Q: The target is the DUF6630 domain-containing protein from Chryseobacterium vrystaatense: MEKYFRIVNLLIPNQLELDQMKLRLSKINEQPEIYIKDNSRMITKSDDYLWLAMVDLLIDNGYAFEIDWKENCKTAEDCINNLFKKYKIFLELHIDVDEETDPEEFFRIANRELEKLGNYRIYLIDINSDSYVFTVGKLDSVQELQFLDKRISIF

The starting nanobody, numbered sequentially along its chain, is: QVQLVESGGGSVQAGGSLRLSCVASGDIRGYNLLGWFRQAPGKEREGVAALSISTGTTYYADSVKGRFTVSLDNAKNTVYLQMNSLKPEDTALYYCAAIGDRPPPGGPIRAHYYWGQGTQVTVSA

Predicted structure:
């Protein structure tokens, strides 16, 4: 649990939401069945259910988004701009791309623009699925997350 | 692709010091982090200390903060771990690691870890 608490400290700036996240993860760690039975991901006790529970809670609280790998780039852009609002980052992306551009390529293009503007990055929280779970953060925070867990990748 | 070779492991009494070295062959500038992980018997591999290639920022496990120091010599492509005030719970196989974000061409985005073979550190009471 110490690793998960250090991870969510980097992900959730609002103290009330952070405290609620830690409480929810602790309850799931003690009683995994409350999450496994009610979860739409068809999880078993052999899965890393704490990682998936954290992801679900981040999405539910607006700290991450999940989109299909074939999703259109306007939707991906809207998600990123909503993440900027949630994190109180005063940026807004408007990137013109070809219609055949997929979300992964779009995230790379967006990160090249963010790199020019400062130290924010779009990054993946890998759940081993056909979807992308993604969010935004400062480079040093994202690299600390990469140090903590191999399922963090920068687009 | 990077190759990583660790050295400097050994046995020491509690309170002692050791310095680990890891020589990286190849260009490390394409990676995000370079550093050290460890695995004790019956436990999962855990991060000990790492350094950002692009920013120089260092990251530590809470259990080693203030006792261990990670550093990089760019001229020698060598990352060091200075371990002071060693405790029996520091006993583990220590791995040098390089962390990047994706394979070369055509693969999906995923974190990629490149590992050395490990060097044993044993701390006796």

A: Every structure and change in binding here is predicted, not measured.

Q: Does Ser52→Gly, in the binder's CDR2, leave binding unchanged?

A: No, predicted binding goes down. Ser52 hydrogen-bonds to the target's Gln143, which glycine only grazes. The binder's Thr55 and Tyr59 pick up bonds to Gln143, but its Thr57 stops packing against the target's Asp140, so the compensation may be incomplete.

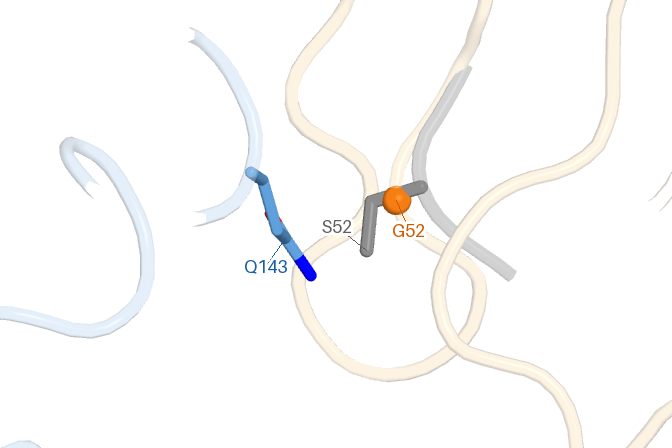
Ser52→Gly beside Gln143, with the old side chain gray, the new one orange and target residues blue. Throughout, dashed lines are the polar contacts of just the one model drawn; the description keeps to bonds found in a majority of the models.

Q: Is it correct to say that Ile99→Glu/Pro108→Trp, in CDR3, outperforms the running best?

A: No, it is predicted to underperform badly. Ile99 and Pro108 only brush the target's Gln146 and Glu104, respectively, and the variant has no reliable docked position. The new charge or the bulky ring could be responsible.

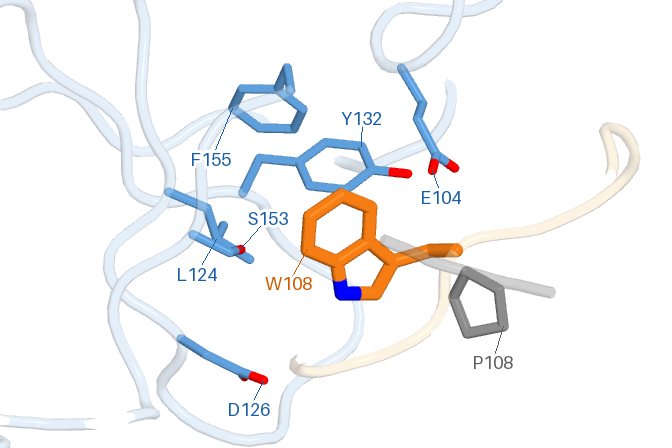
Pro108→Trp with the target's Glu104, Leu124, Asp126 and Tyr132.

Q: Is Ser52→Leu something I'd regret ordering, binding-wise?

A: Probably; predicted binding gets much worse. Leucine rests against the target's Asp140 and Gln143 but cannot form serine's hydrogen bond. The binder's Thr57 also loses Asp140, and its Asp101 loses the bond to Gln146. A large hydrophobic group seems to disrupt this polar patch.

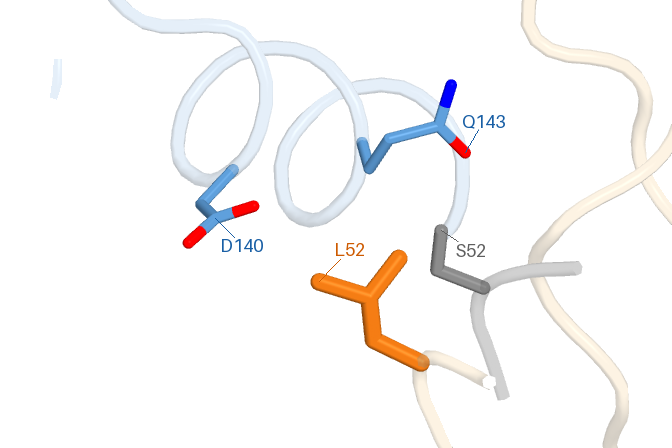
Ser52→Leu with the target's Asp140 and Gln143.

Q: How would Asn32→Glu/Tyr113→Phe change the interaction?

A: It is expected to weaken it greatly. In CDR1, Glu32 keeps asparagine's hydrogen bond to the target's Gln146 and adds packing on Ile154. In CDR3, Phe113 still lies against the target's Lys150 but lacks the hydroxyl that bonds to the Gln146 and Lys150 backbone. The binder's Thr57 and Asp101 lose hydrogen bonds too. Either edit may contribute.

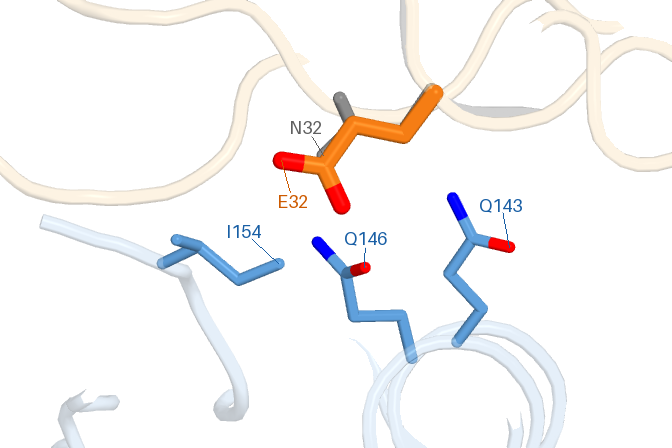
Asn32→Glu with the target's Gln143, Gln146 and Ile154.

Q: Categorise Ser54→Tyr/Asp101→Ser: affinity-enhancing, affinity-reducing or affinity-neutral.

A: Strongly affinity-reducing, as modelled. In CDR2, Ser54 skims the target's Leu139 and Gln143, while tyrosine finds no lasting contact. In CDR3, Asp101 hydrogen-bonds to the target's Gln146 and the Ile154 backbone; the shorter serine still touches Ile154 but makes neither bond. That is a plausible cause, though the edits aren't separated.

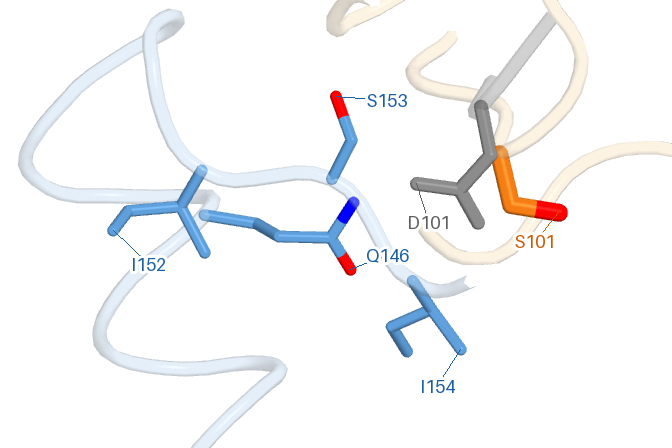
Asp101→Ser with the target's Gln146, Ser153 and Ile154.

Q: What's the effect of Pro104→Gly/Pro108→Lys on binding?

A: Positive, by prediction, and both CDR3 edits enter the running best. The binder's position 104 has no stable contact before or after. Where Pro108 hardly reaches the target, lysine packs against its Leu124 and Tyr132, forms a salt bridge with Asp126 and bonds to the Ser129 and Ser131 backbone. A long, positive side chain plausibly suits this acidic area, but removing two prolines may also let the loop settle differently.

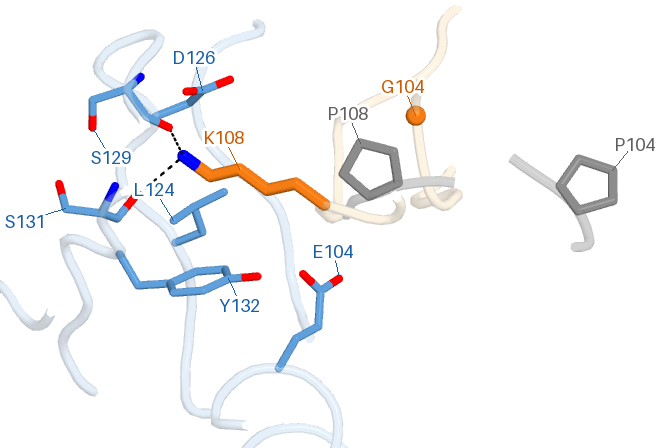
Pro104→Gly/Pro108→Lys with the target's Leu124, Asp126, Ser129, Ser131 and Tyr132.

Q: Does Leu33→Glu/Ala50→Val leave binding unchanged?

A: No, computed binding drops sharply. Leu33 in CDR1 packs against the target's Gln143, Gln146 and Phe147, and Ala50 in CDR2 meets the same aromatic ring. The variant has no dependable placement. Either a charge or extra bulk beside Phe147 could explain that.

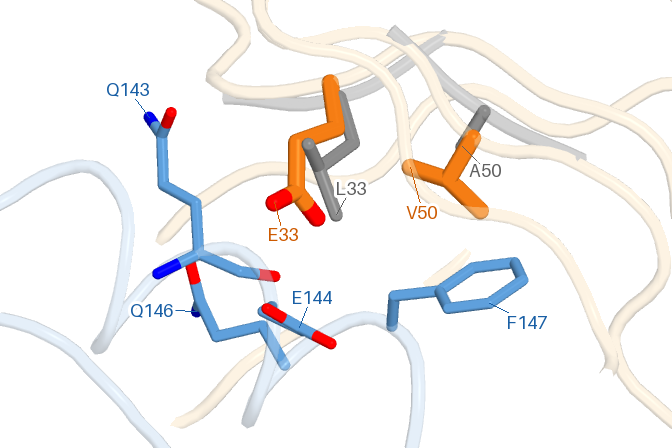
Leu33→Glu/Ala50→Val laid onto the earlier design's pose, with the target's Gln143, Gln146 and Phe147.

Q: Is it correct to say that Ser52→Thr/Ile99→Thr outperforms the running best?

A: No, it is predicted to fall far short, with no convincing bound arrangement. Ser52 bonds to the target's Gln143, and Ile99 lightly touches Gln146. Threonine keeps a hydroxyl at 52 but adds a branch, and makes 99 smaller and more polar. The contacts don't reveal which matters.

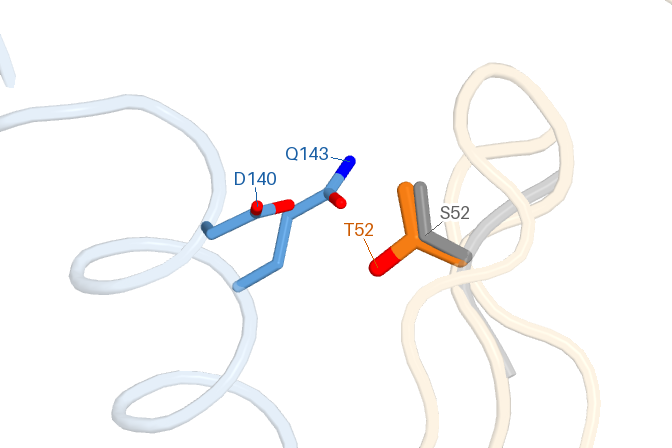
Ser52→Thr laid onto the earlier design's pose, with the target's Asp140 and Gln143.

Q: Would I regret ordering Leu33→Ser/Ala111→His?

A: Probably; modelled binding is much worse. His111 in CDR3 keeps alanine's backbone bond to the target's Ser153 and adds bonds to the Gln146 and Ile152 backbone. But Ser33 gives up all of leucine's packing, and the binder's Ile109 loses much of its own. The new polar contacts apparently cannot replace that fit.

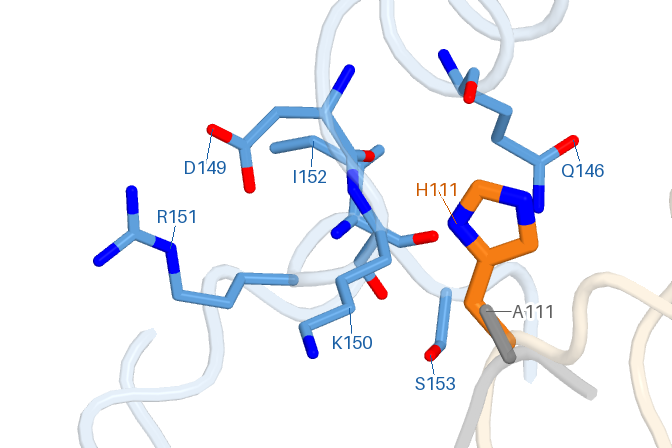
Ala111→His with the target's Gln146, Lys150, Ile152 and Ser153.

Q: How would Gly107→Phe, in CDR3, change the interaction?

A: It would weaken it considerably, the prediction says. Glycine just skims the target's Glu104, and phenylalanine does little more with Glu104 and Tyr132. The binder's Arg110 gains a salt bridge to Asp126, but its Ile109 comes off Leu124 and Ser153. The loop may need glycine's flexibility here.

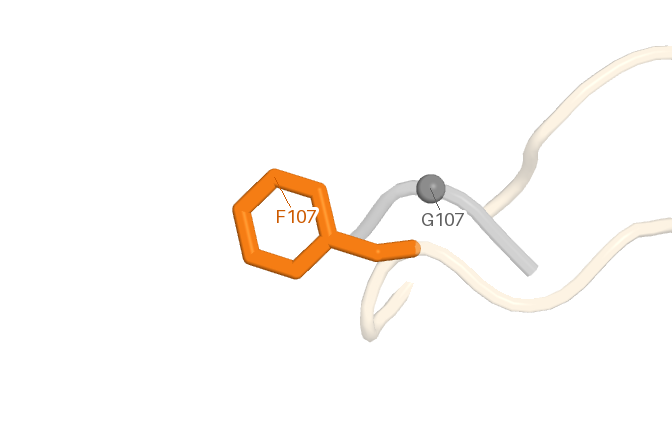
Gly107→Phe, with no target residue close enough to be drawn.

Q: Categorise Ala50→Ile: affinity-enhancing, affinity-reducing or affinity-neutral.

A: Predicted to be strongly affinity-reducing. Alanine's methyl group sits against the target's Phe147, and with isoleucine no trustworthy complex emerges. Both residues are hydrophobic, so this single edit suggests there is little room beside the ring.

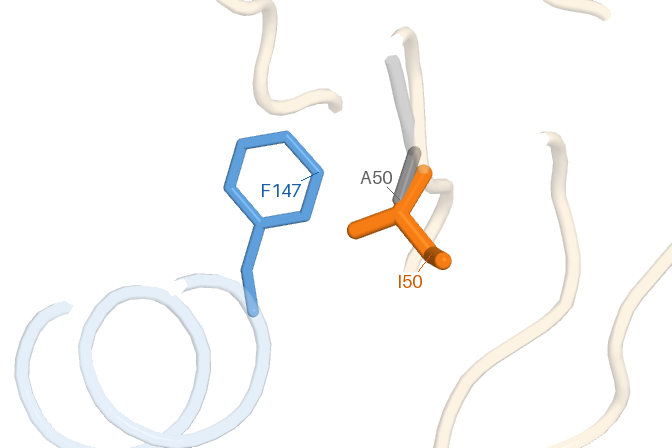
Ala50→Ile with the target's Phe147.

Q: What's the effect of Asn32→Lys/Lys108→Arg?

A: Negative, and heavily so in the prediction. Lys32 loses asparagine's hydrogen bond to the target's Gln146. Arg108 bonds to the target's backbone from Ser129 to Ser131 and still packs on Tyr132, but gives up the Asp126 salt bridge and the Leu124 contact. Both positions lose something, so neither can be singled out.

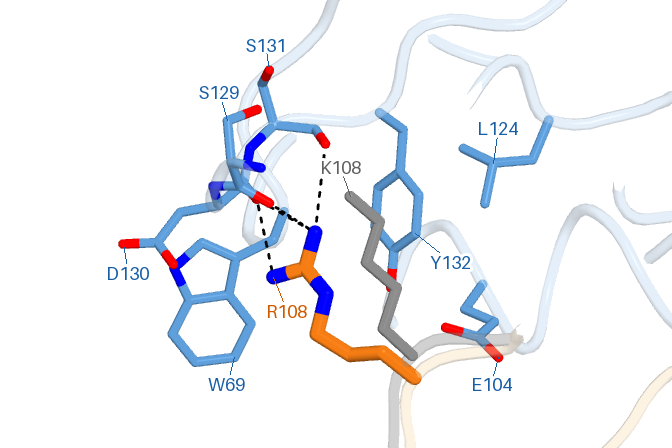
Lys108→Arg with the target's Leu124, Ser129, Asp130, Ser131 and Tyr132.

Q: Does Ile109→Pro, in CDR3, leave binding unchanged?

A: Yes, predicted binding is about the same, and the running best keeps isoleucine. Proline has no backbone NH, and the bond to the target's Glu104 disappears. It still packs on Leu124, Ser153 and Phe155, adds Ile154, and bonds to Ser153 as the binder's Ala111 lets go. The exchanges appear to balance.

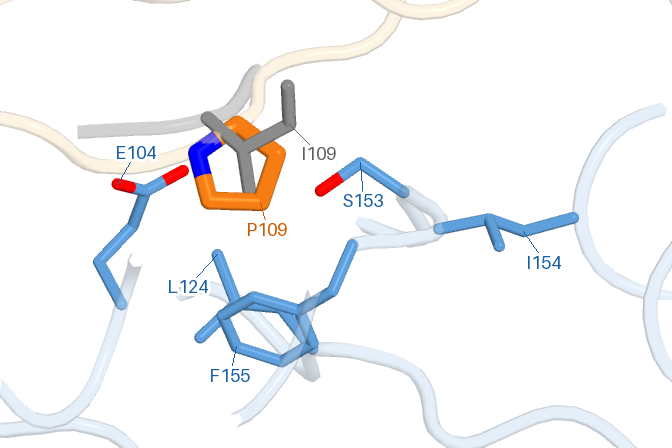
Ile109→Pro with the target's Glu104, Leu124, Ser153, Ile154 and Phe155.

Q: Is it correct to say that Leu33→Val/Tyr113→Phe outperforms the running best?

A: No, it is expected to do far worse. The shorter Val33 reaches the target's Gln143 but no longer Gln146 or Phe147. Phe113 stays against Lys150 without tyrosine's bond to the Gln146 backbone. The binder's framework Asp62 also loses its salt bridge to the target's Arg6. Even these conservative swaps each shed contacts.

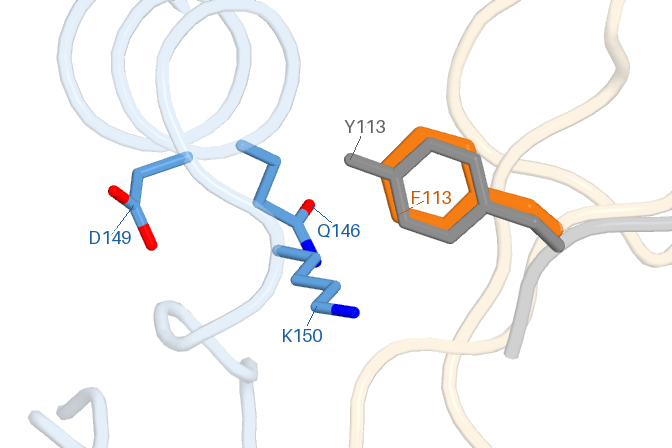
Tyr113→Phe with the target's Gln146, Asp149 and Lys150.

Q: Is Ser52→Gly, on the present running best, something I'd regret ordering?

A: Not really; predicted binding is about unchanged, and serine stays. The binder's Thr55 and Tyr59 again take over bonding to the target's Gln143, and this time its Thr57 loses nothing. That may be why the edit is tolerated here, unlike in the first step.

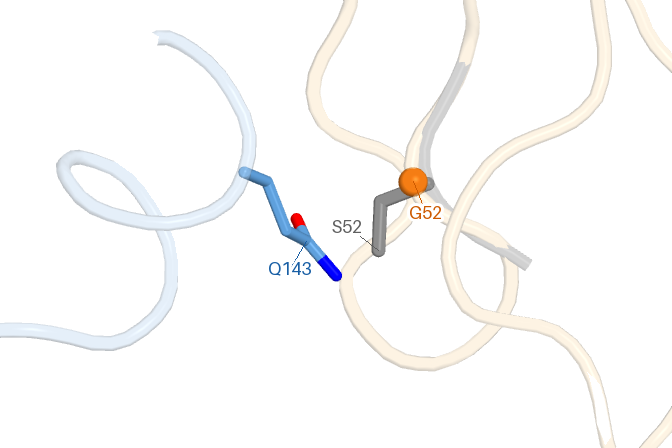
Ser52→Gly with the target's Gln143.

Q: How would Tyr113→Arg change the interaction?

A: It is predicted to strengthen it, and this becomes the running best. Arginine keeps the packing on the target's Lys150 and the bond to the Gln146 backbone, and adds one to the Phe147 backbone. Its hydrogen-bond donors likely suit the carbonyls exposed at this helix end. The binder's Phe37 and Ile99 now pack on Phe147 and Gln146, respectively, while its Lys108 trades Asp126 and Leu124 for packing on Glu104.

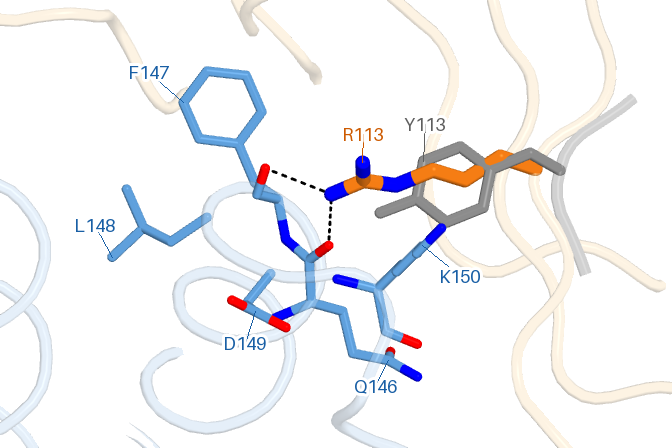
Tyr113→Arg with the target's Gln146, Phe147 and Lys150.

Q: Categorise Ala50→Asn/Arg113→Phe: affinity-enhancing, affinity-reducing or affinity-neutral.

A: Severely affinity-reducing by prediction, with no credible binding geometry. Asparagine puts a larger, polar group where alanine meets the target's Phe147, and phenylalanine cannot make arginine's bonds to the target backbone. Either might be enough.

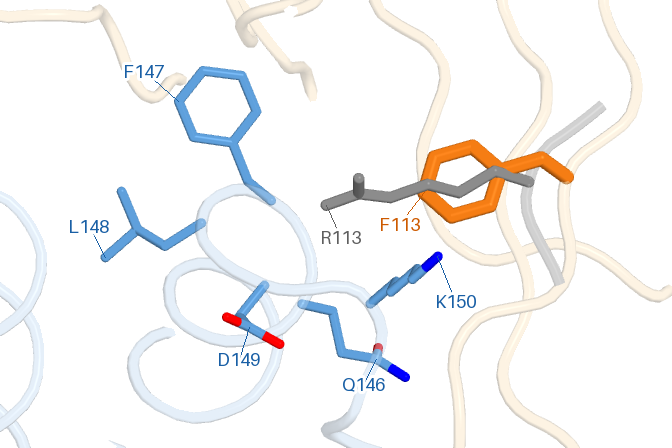
Arg113→Phe laid onto the earlier design's pose, with the target's Gln146, Phe147 and Lys150.

Q: What's the effect of Ser54→Asp on binding?

A: Negative, as computed. Serine lightly touches the target's Leu139 and Gln143, whereas aspartate holds no contact. The binder's Thr55 and Tyr59 each lose a hydrogen bond to the target's Asp140, perhaps because the added negative charge is unwelcome near it.

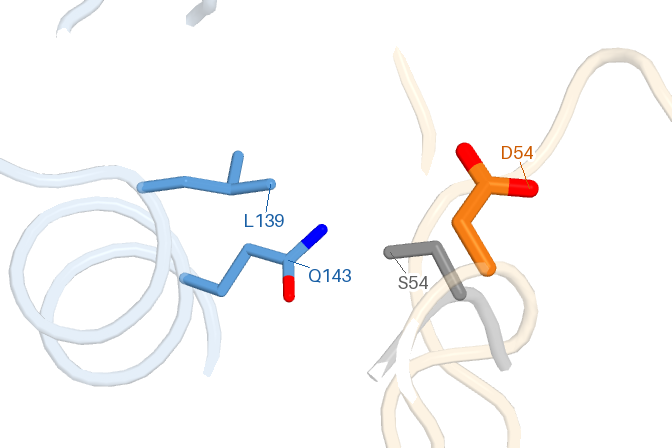
Ser54→Asp with the target's Leu139 and Gln143.

Q: Which design is best overall?

A: The one carrying Pro104→Gly/Pro108→Lys/Tyr113→Arg, which has a confidently modelled interface and is predicted to bind far better than the start: QVQLVESGGGSVQAGGSLRLSCVASGDIRGYNLLGWFRQAPGKEREGVAALSISTGTTYYADSVKGRFTVSLDNAKNTVYLQMNSLKPEDTALYYCAAIGDRPGPGGKIRAHRYWGQGTQVTVSA

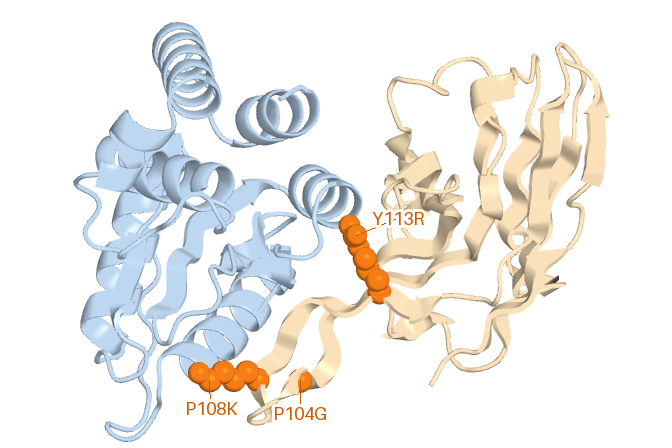
The whole final complex, with the target pale blue, the binder pale orange and side chains that differ from the start as orange spheres.

Q: What does this target want from a binder?

A: The predictions favor a close fit along the target's helix from Asp140 to Phe147. Around Phe147, the binder supplies hydrophobic packing from Leu33, Phe37, Tyr59 and a small Ala50. Around Asp140 and Gln143, they favor the hydroxyls of Ser52, Thr55, Thr57 and Tyr59, though glycine at 52 can be tolerated. The target's Gln146 takes hydrogen bonds from the binder's Asn32 and Asp101, and the helix end suits a long donor at 113, arginine over tyrosine.

In CDR3, the predictions favor Gly104 with Lys108, although lysine's Asp126 salt bridge does not persist. In the final model, the binder's Lys108, Ile109 and Arg110 gather at the target's Glu104, and its Ala111 backbone bonds to Ser153. The framework's Tyr60 and Asp62 hold the target's Arg6.

The predictions disfavor bulk at binder positions 50, 52 and 107, and aspartate at 54. Variants that replace Leu33, Asn32, Ile99 or Asp101, or put phenylalanine at 113, also fare poorly, though always with a second edit, so those cautions are less certain.